User: The target is an Spx/MgsR family transcriptional regulator from Gammaproteobacteria, and the binder is a nanobody.

Target: MTITLYGINNCDTVKKAMKWLDNAGIEYTFHDYKKAGLSESLFDEFASNIALDVLINKRSTTYRNLSDDVKAQFSLSTITPEVLAQPTLLKRPIMHMNGNYKVGFKAADYQEYFDNA

Starting design: QVKLEESGGGLVQAGGSLRLSCAASGSTLSSYIIGWFRQAPGKEREFVADIDWSSGSTYYADSVKGRFTIYRDNYKNTVYLQMNSLKPEDTAVYYCNAYDEDSQEEYWGQGTQVTVSS

Predicted complex (target, then binder):
Amino acid sequence: MTITLYGINNCDTVKKAMKWLDNAGIEYTFHDYKKAGLSESLFDEFASNIALDVLINKRSTTYRNLSDDVKAQFSLSTITPEVLAQPTLLKRPIMHMNGNYKVGFKAADYQEYFDNA
Amino acid sequence: QVKLEESGGGLVQAGGSLRLSCAASGSTLSSYIIGWFRQAPGKEREFVADIDWSSGSTYYADSVKGRFTIYRDNYKNTVYLQMNSLKPEDTAVYYCNAYDEDSQEEYWGQGTQVTVSS
Repeated sequence: MTITLYGINNCDTVKKAMKWLDNAGIEYTFHDYKKAGLSESLFDEFASNIALDVLINKRSTTYRNLSDDVKAQFSLSTITPEVLAQPTLLKRPIMHMNGNYKVGFKAADYQEYFDNA
Repeated sequence: QVKLEESGGGLVQAGGSLRLSCAASGSTLSSYIIGWFRQAPGKEREFVADIDWSSGSTYYADSVKGRFTIYRDNYKNTVYLQMNSLKPEDTAVYYCNAYDEDSQEEYWGQGTQVTVSS
């Protein structure tokens, strides 16, 4: 089983996800997309597997400060340049496991997934 | 981490006013957006208004613009929703919500009932 956790190392929720996986004895790779950068190919992979409304954090101040044109024409083509410039527009963490993606962290959701694996 | 305690709900006649309060405790609020959602019977929970704690920037649903005002008291760690010109369609359970931009975690209060009679 190959598990990759994507996020930003200093984010409390990302740290909670890593600690949960560590305590459960689950091996994973962590990819810090702020430190290593967020490539267009990585974002395209996320967008191909995760609905854009789930993937993009519209609640964030970063999103609300985007131009009215970008927000009114919300689509992959309009949001991609903004996400690459400001990766904090992505919800985090993102966990890839066995071709599936999980956005965000709740211990109960992780427990349920791995109990059924 | 943050705990939210709502108050100020009740019964009011159409055209009247109420002020809701949401006291936040257990965390520093500087990275939080705090505000209100509401849920009427048989409907989905909907956004009402929120405020960015650090900047004071506010955001309102179209249905409440001009009638509702959200503001904060930094010393009391409390967010207020002043609701004026209330209509029967404003009847709902109002939930305080805190969203931490840094962790992207979301926290909910228990809700307070607002009933607007005609």

How does it sit?

Advisor: The structures and binding outcomes here are all predictions, with no measurements behind them. Numbering runs sequentially along each chain, without an antibody scheme. The binder's CDR3 stretches across target Asp12, Thr13, Lys16, Asn57, Arg59, Thr61 and Leu90 to Arg92. CDR2 meets target Arg59, Thr61 and Arg64, and framework Phe37 rests against Arg59.

User: Binder Asn97, in CDR3, hydrogen-bonds to target Arg59. With tyrosine in place of Asn97, is predicted binding worse?

Advisor: Yes, it is predicted to be worse, and no reliable pose emerges. The ring may be too bulky beside the arginine. The starting design remains the incumbent, the best so far.

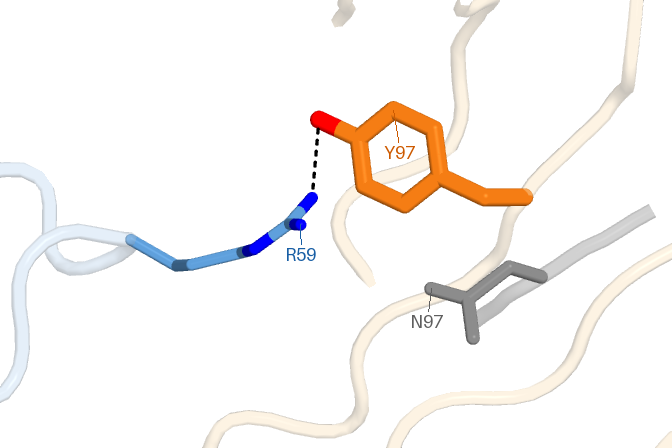
Tyrosine in place of Asn97 near target Arg59, with the old side chain gray, the new one orange and target residues blue. The close-ups each come from a single predicted structure, whose polar contacts are dashed; a bond that most other predictions lack is treated as absent in the text.

User: Evaluate glutamine in place of Tyr99 with tryptophan in place of Glu105. Tyr99 hydrogen-bonds to target Asn57 and lies against Arg59; Glu105 hydrogen-bonds to target Thr13 and pairs with Lys16.

Advisor: Predicted affinity decreases, so the incumbent stays. The pose is uncertain, and losing either the ring or the salt bridge could be responsible.

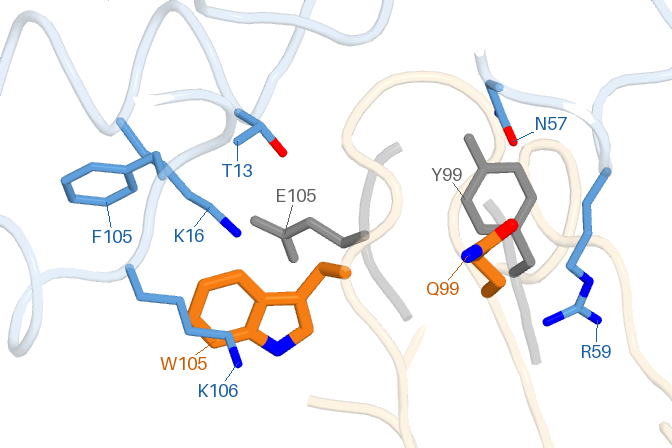
Glutamine at 99 and tryptophan at 105, with target Thr13, Lys16, Asn57 and Arg59.

User: Asp50, in CDR2, forms salt bridges with target Arg59 and Arg64. Should glutamate in place of Asp50 count as a gain?

Advisor: No, it is predicted to lose binding and is set aside, with no dependable pose. The charge is unchanged, so the extra length may misplace the carboxylate.

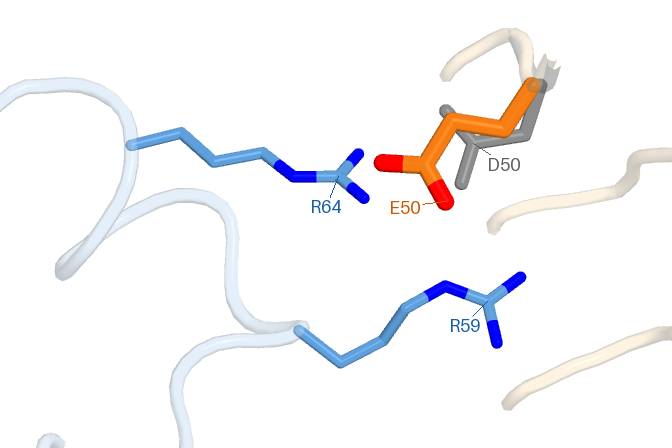
Glutamate in place of Asp50, overlaid on the earlier pose beside target Arg59 and Arg64.

User: Tell me if leucine in place of Asp52 compromises predicted binding. This CDR2 aspartate hydrogen-bonds to target Thr61.

Advisor: It doesn't; it strengthens predicted binding and makes this design the incumbent. Leucine packs against Thr61 instead. Threonine offers a methyl as well as a hydroxyl, and covering it with a nonpolar group probably costs less than stripping water from a carboxylate.

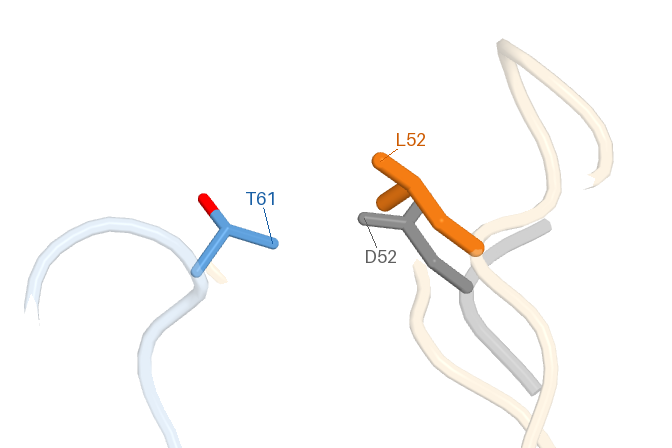
Leucine in place of Asp52 beside target Thr61.

User: Glu101 hydrogen-bonds to target Thr61 and, through its backbone, to Arg92. Gln104 bonds to the target backbone at Leu90 and Arg92 and packs against Lys91. With asparagine in place of Glu101 and valine in place of Gln104, is the design predicted to bind more strongly?

Advisor: No, it is predicted to bind far more weakly and is dropped. No trustworthy pose results. Valine's side chain cannot hydrogen-bond and asparagine lacks the charge, so either may matter.

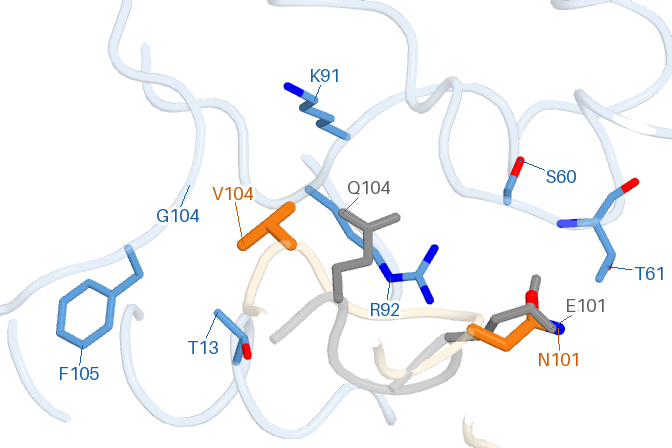
Asparagine at 101 and valine at 104, overlaid on the earlier pose near target Thr61, Lys91 and Arg92.

User: Asp102 bonds to target Arg92 through its own backbone. Is tryptophan in place of Asp102 worse than the incumbent?

Advisor: No, it is predicted to be about equivalent, and the incumbent stands. The backbone bond survives, and the indole lies against target Ile8, Asn10, Cys11 and Arg92. There seems to be room, though the added contact brings no clear gain.

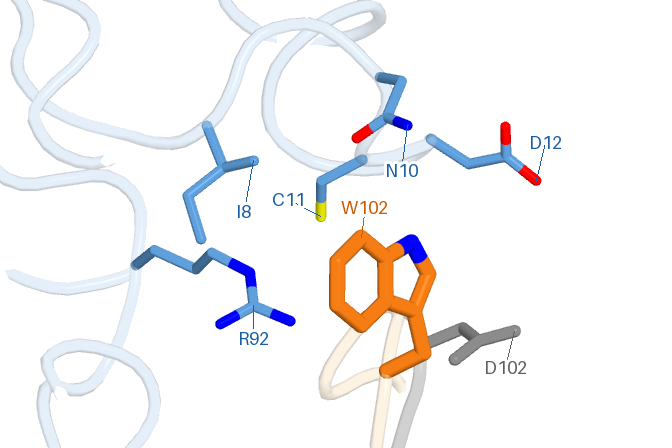
Tryptophan in place of Asp102 among target Ile8, Asn10, Cys11 and Arg92.

User: What is the effect of proline in place of Asn97, the hydrogen-bond partner of target Arg59?

Advisor: Predicted affinity falls sharply, and asparagine stays. The pose is unresolved. Like tyrosine, proline removes the side-chain amide, and it may also distort the base of CDR3.

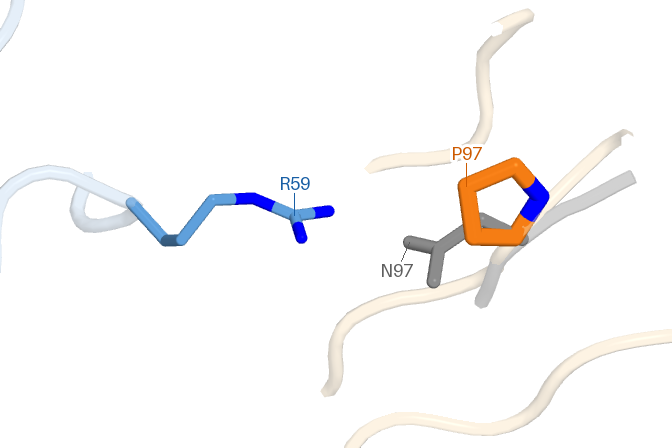
Proline in place of Asn97 near target Arg59.

User: Ser103 makes a backbone hydrogen bond to target Thr13. Is asparagine in place of Ser103 a gain?

Advisor: Yes, it gains predicted binding and becomes the incumbent. Asparagine keeps that bond, packs against target Asp12 and hydrogen-bonds to its backbone, probably because the amide reaches farther than a hydroxyl. Binder Glu101 also picks up contact with target Ser60.

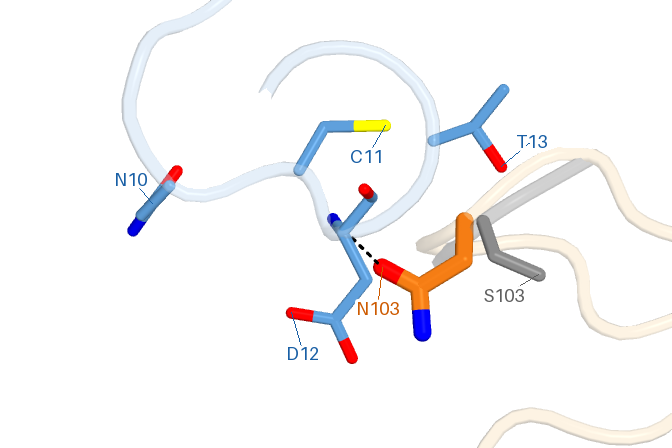
Asparagine in place of Ser103 beside target Asp12 and Thr13.

User: Glu101 now touches target Ser60 and Thr61, and Asn103 holds target Asp12 and Thr13. Do leucine in place of Glu101 and arginine in place of Asn103 compromise predicted binding?

Advisor: Yes, predicted binding is severely compromised, and neither is kept. There is no credible pose to inspect. Both remove hydrogen-bonding groups fitted to the target's backbone, and their effects cannot be separated.

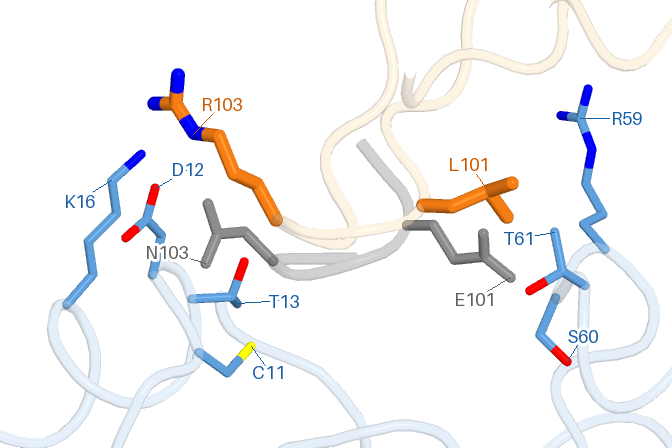
Leucine at 101 and arginine at 103, with target Asp12, Thr13, Ser60 and Thr61.

User: Binder Tyr59, in CDR2, rests on target Arg64, while Tyr99 meets target Asn57 and Arg59. Is predicted binding stronger with glutamate in place of Tyr59 and arginine in place of Tyr99?

Advisor: No, it is expected to be much weaker, leaving the incumbent unchanged. The pose is doubtful, but a positive charge beside target Arg59 is a plausible cause.

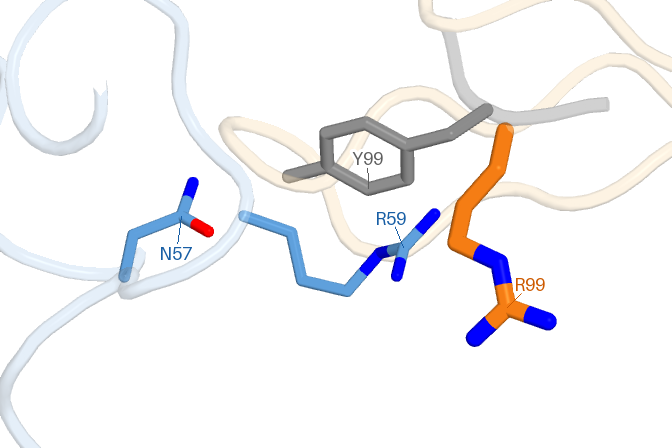
Arginine in place of Tyr99 near target Asn57 and Arg59.

User: Take threonine in place of Tyr99 and leucine in place of Asn103, which contact target Asn57 and Arg59, and Asp12 and Thr13, respectively. Is that worse?

Advisor: Yes, it is predicted to be far worse and is discarded, without a settled pose. Every design lacking Tyr99 so far falls back, suggesting that the ring matters, although each carries a second replacement.

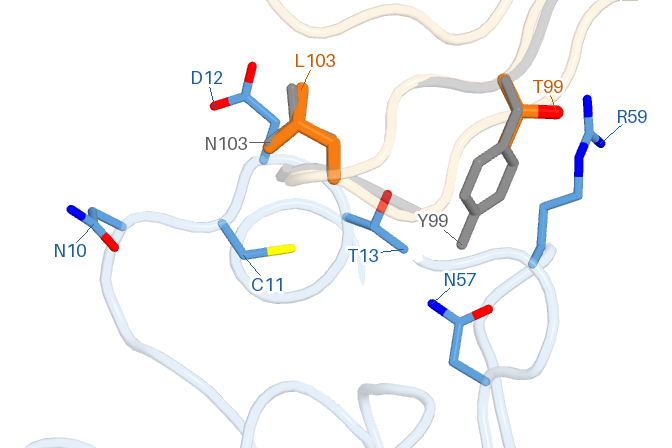
Threonine at 99 and leucine at 103, overlaid on the earlier pose near target Asp12, Thr13, Asn57 and Arg59.

User: Ile33, in CDR1, only grazes target Arg59, Thr61 and Arg64. Evaluate leucine in place of Ile33 with serine in place of Asn103, the partner of target Asp12.

Advisor: There is no discernible effect on predicted affinity, so the incumbent holds. Leucine packs against target Arg59 and Thr61, while serine keeps only the Thr13 bond. Binder Leu52 loses target Thr61, and binder Glu101 loses Ser60. Gains and losses may cancel.

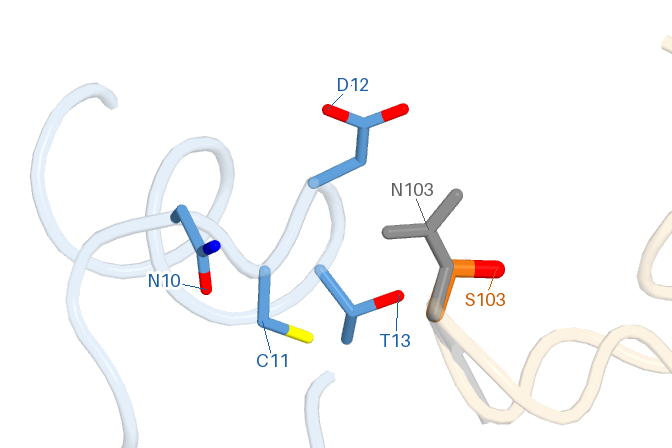
Serine in place of Asn103 beside target Asp12 and Thr13.

User: In the incumbent, Asp50 pairs with target Arg64. Is asparagine in place of Asp50 expected to gain binding?

Advisor: No, it loses predicted binding, and aspartate stays. The salt bridge becomes a hydrogen bond, and binder Tyr59 loses contact with Arg64. Together with the glutamate result, this suggests that both charge and short length matter.

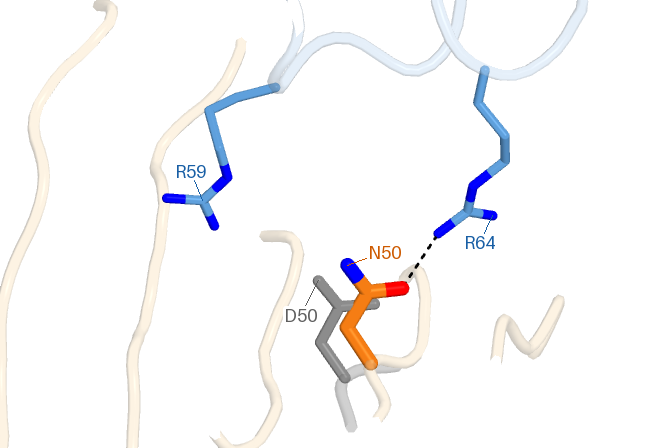
Asparagine in place of Asp50 near target Arg59 and Arg64.

User: Tell me if arginine in place of Tyr59 and arginine in place of Asn103 compromise predicted binding. The old residues touch target Arg64 and target Asp12 and Thr13, respectively.

Advisor: Yes, predicted binding suffers badly, and both are rejected. Binder Arg103 forms a salt bridge with target Asp12, but the arginine at binder position 59 sits close to target Arg59 and Arg64. Binder Ser57 gains a backbone bond to Arg64, while contacts with target Thr61, Leu90 and Arg92 are lost. Repulsion may outweigh the new pairing.

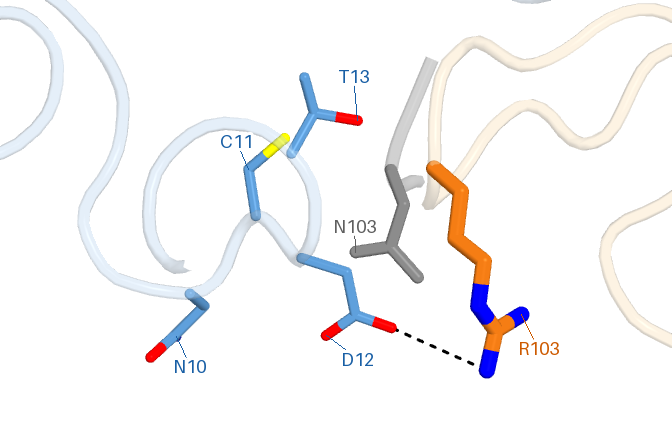
Arginine in place of Asn103 beside target Asp12 and Thr13.

User: Glu101 engages target Ser60 and Thr61, and Asp102's backbone bonds to target Arg92. Is predicted binding stronger with aspartate in place of Glu101 and tryptophan in place of Asp102?

Advisor: Yes, it is computed to be stronger, and this is the new incumbent. Aspartate keeps glutamate's contacts. Tryptophan retains the Arg92 bond, packs against target Ile8 and Asn10, and hydrogen-bonds to Asn10's backbone. Binder Ile33 and Leu52 also reach target Arg64. Tryptophan alone is neutral in an earlier design, so the shorter acid may help seat it, but neither replacement can take sole credit.

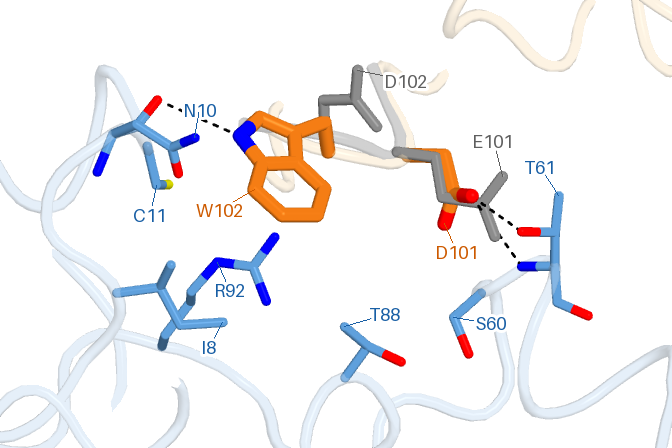
Aspartate at 101 and tryptophan at 102, with target Ile8, Asn10, Ser60, Thr61 and Arg92.

User: Asp101 packs against target Ser60 and Thr61 and bonds to Thr61's side chain and backbone. Is tyrosine in place of Asp101 worse?

Advisor: Yes, it is predicted to be worse, so aspartate remains. Tyrosine touches Thr61 without either hydrogen bond, and binder Leu52 loses target Arg64. Packing alone apparently cannot replace the carboxylate.

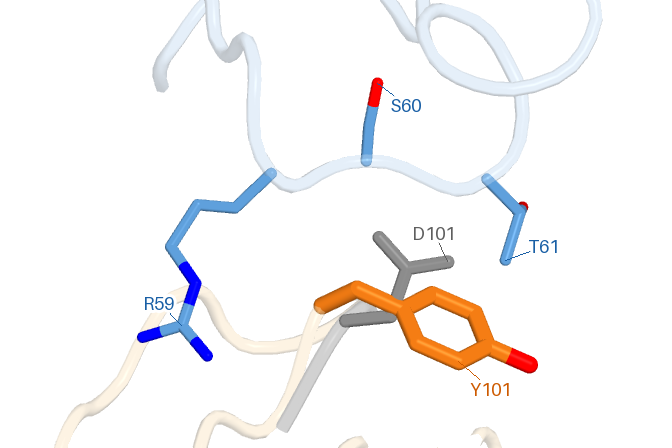
Tyrosine in place of Asp101 near target Arg59, Ser60 and Thr61.

User: Leu52 packs against target Thr61 and Arg64, while Tyr59 now only brushes Arg64. Evaluate valine in place of Leu52 with aspartate in place of Tyr59.

Advisor: Predicted affinity increases, and the design takes over as incumbent. Valine keeps both contacts, aspartate hardly reaches Arg64, and binder Ile33 loses its contact there. These contacts do not explain the gain, though extra negative charge near the target's arginines could help.

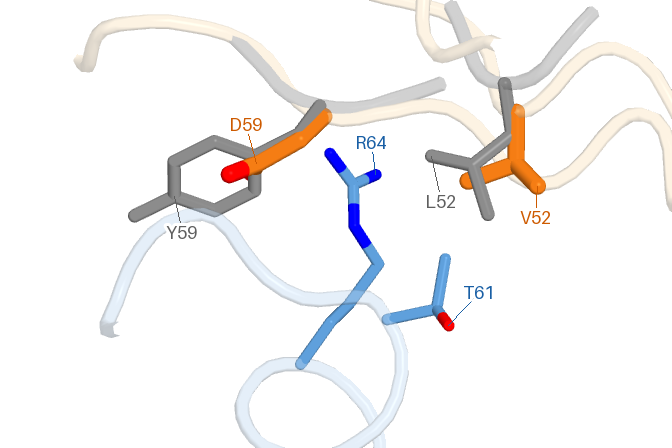
Valine at 52 and aspartate at 59, with target Thr61 and Arg64.

User: Which design is best overall, and what does this target want?

Advisor: The best is that last incumbent, carrying Val52, Asp59, Asp101, Trp102 and Asn103. It is predicted to bind far better than the start, with a confidently modelled interface.

Final design: QVKLEESGGGLVQAGGSLRLSCAASGSTLSSYIIGWFRQAPGKEREFVADIVWSSGSTDYADSVKGRFTIYRDNYKNTVYLQMNSLKPEDTAVYYCNAYDDWNQEEYWGQGTQVTVSS

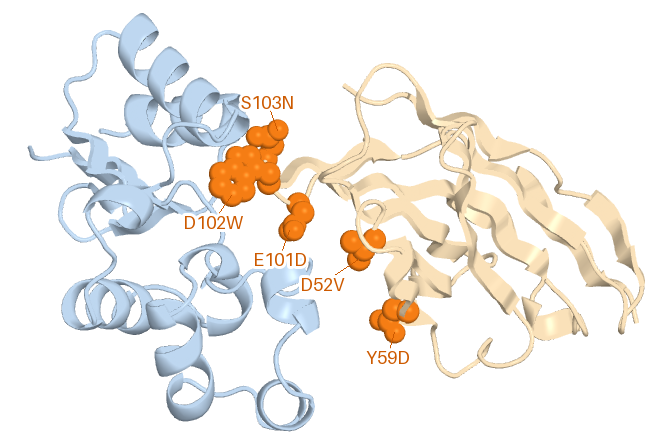
The whole final complex, with the target pale blue, the binder pale orange and side chains that differ from the start as orange spheres.

The predictions favor short acids at binder position 50, facing target Arg64, and at 101, hydrogen-bonding to target Thr61, with a nonpolar side chain at 52 covering both target residues. They favor keeping Asn97 and, less certainly, Tyr99 around target Arg59. Asparagine at 103 suits the backbone of target Asp12, and tryptophan at 102 fits against target Ile8 and Asn10, though its gain appears only alongside Asp101.

Binder Gln104 bonds to the target's backbone, while Glu105 and Glu106 pair with target Lys16 and Arg59; none is changed alone, so their individual importance is uncertain. The predictions disfavor lengthening or neutralizing Asp50, putting tyrosine or proline at 97, and trading the hydrogen bonds at 101 for bulk. They also suggest avoiding positive charge near the target's arginines.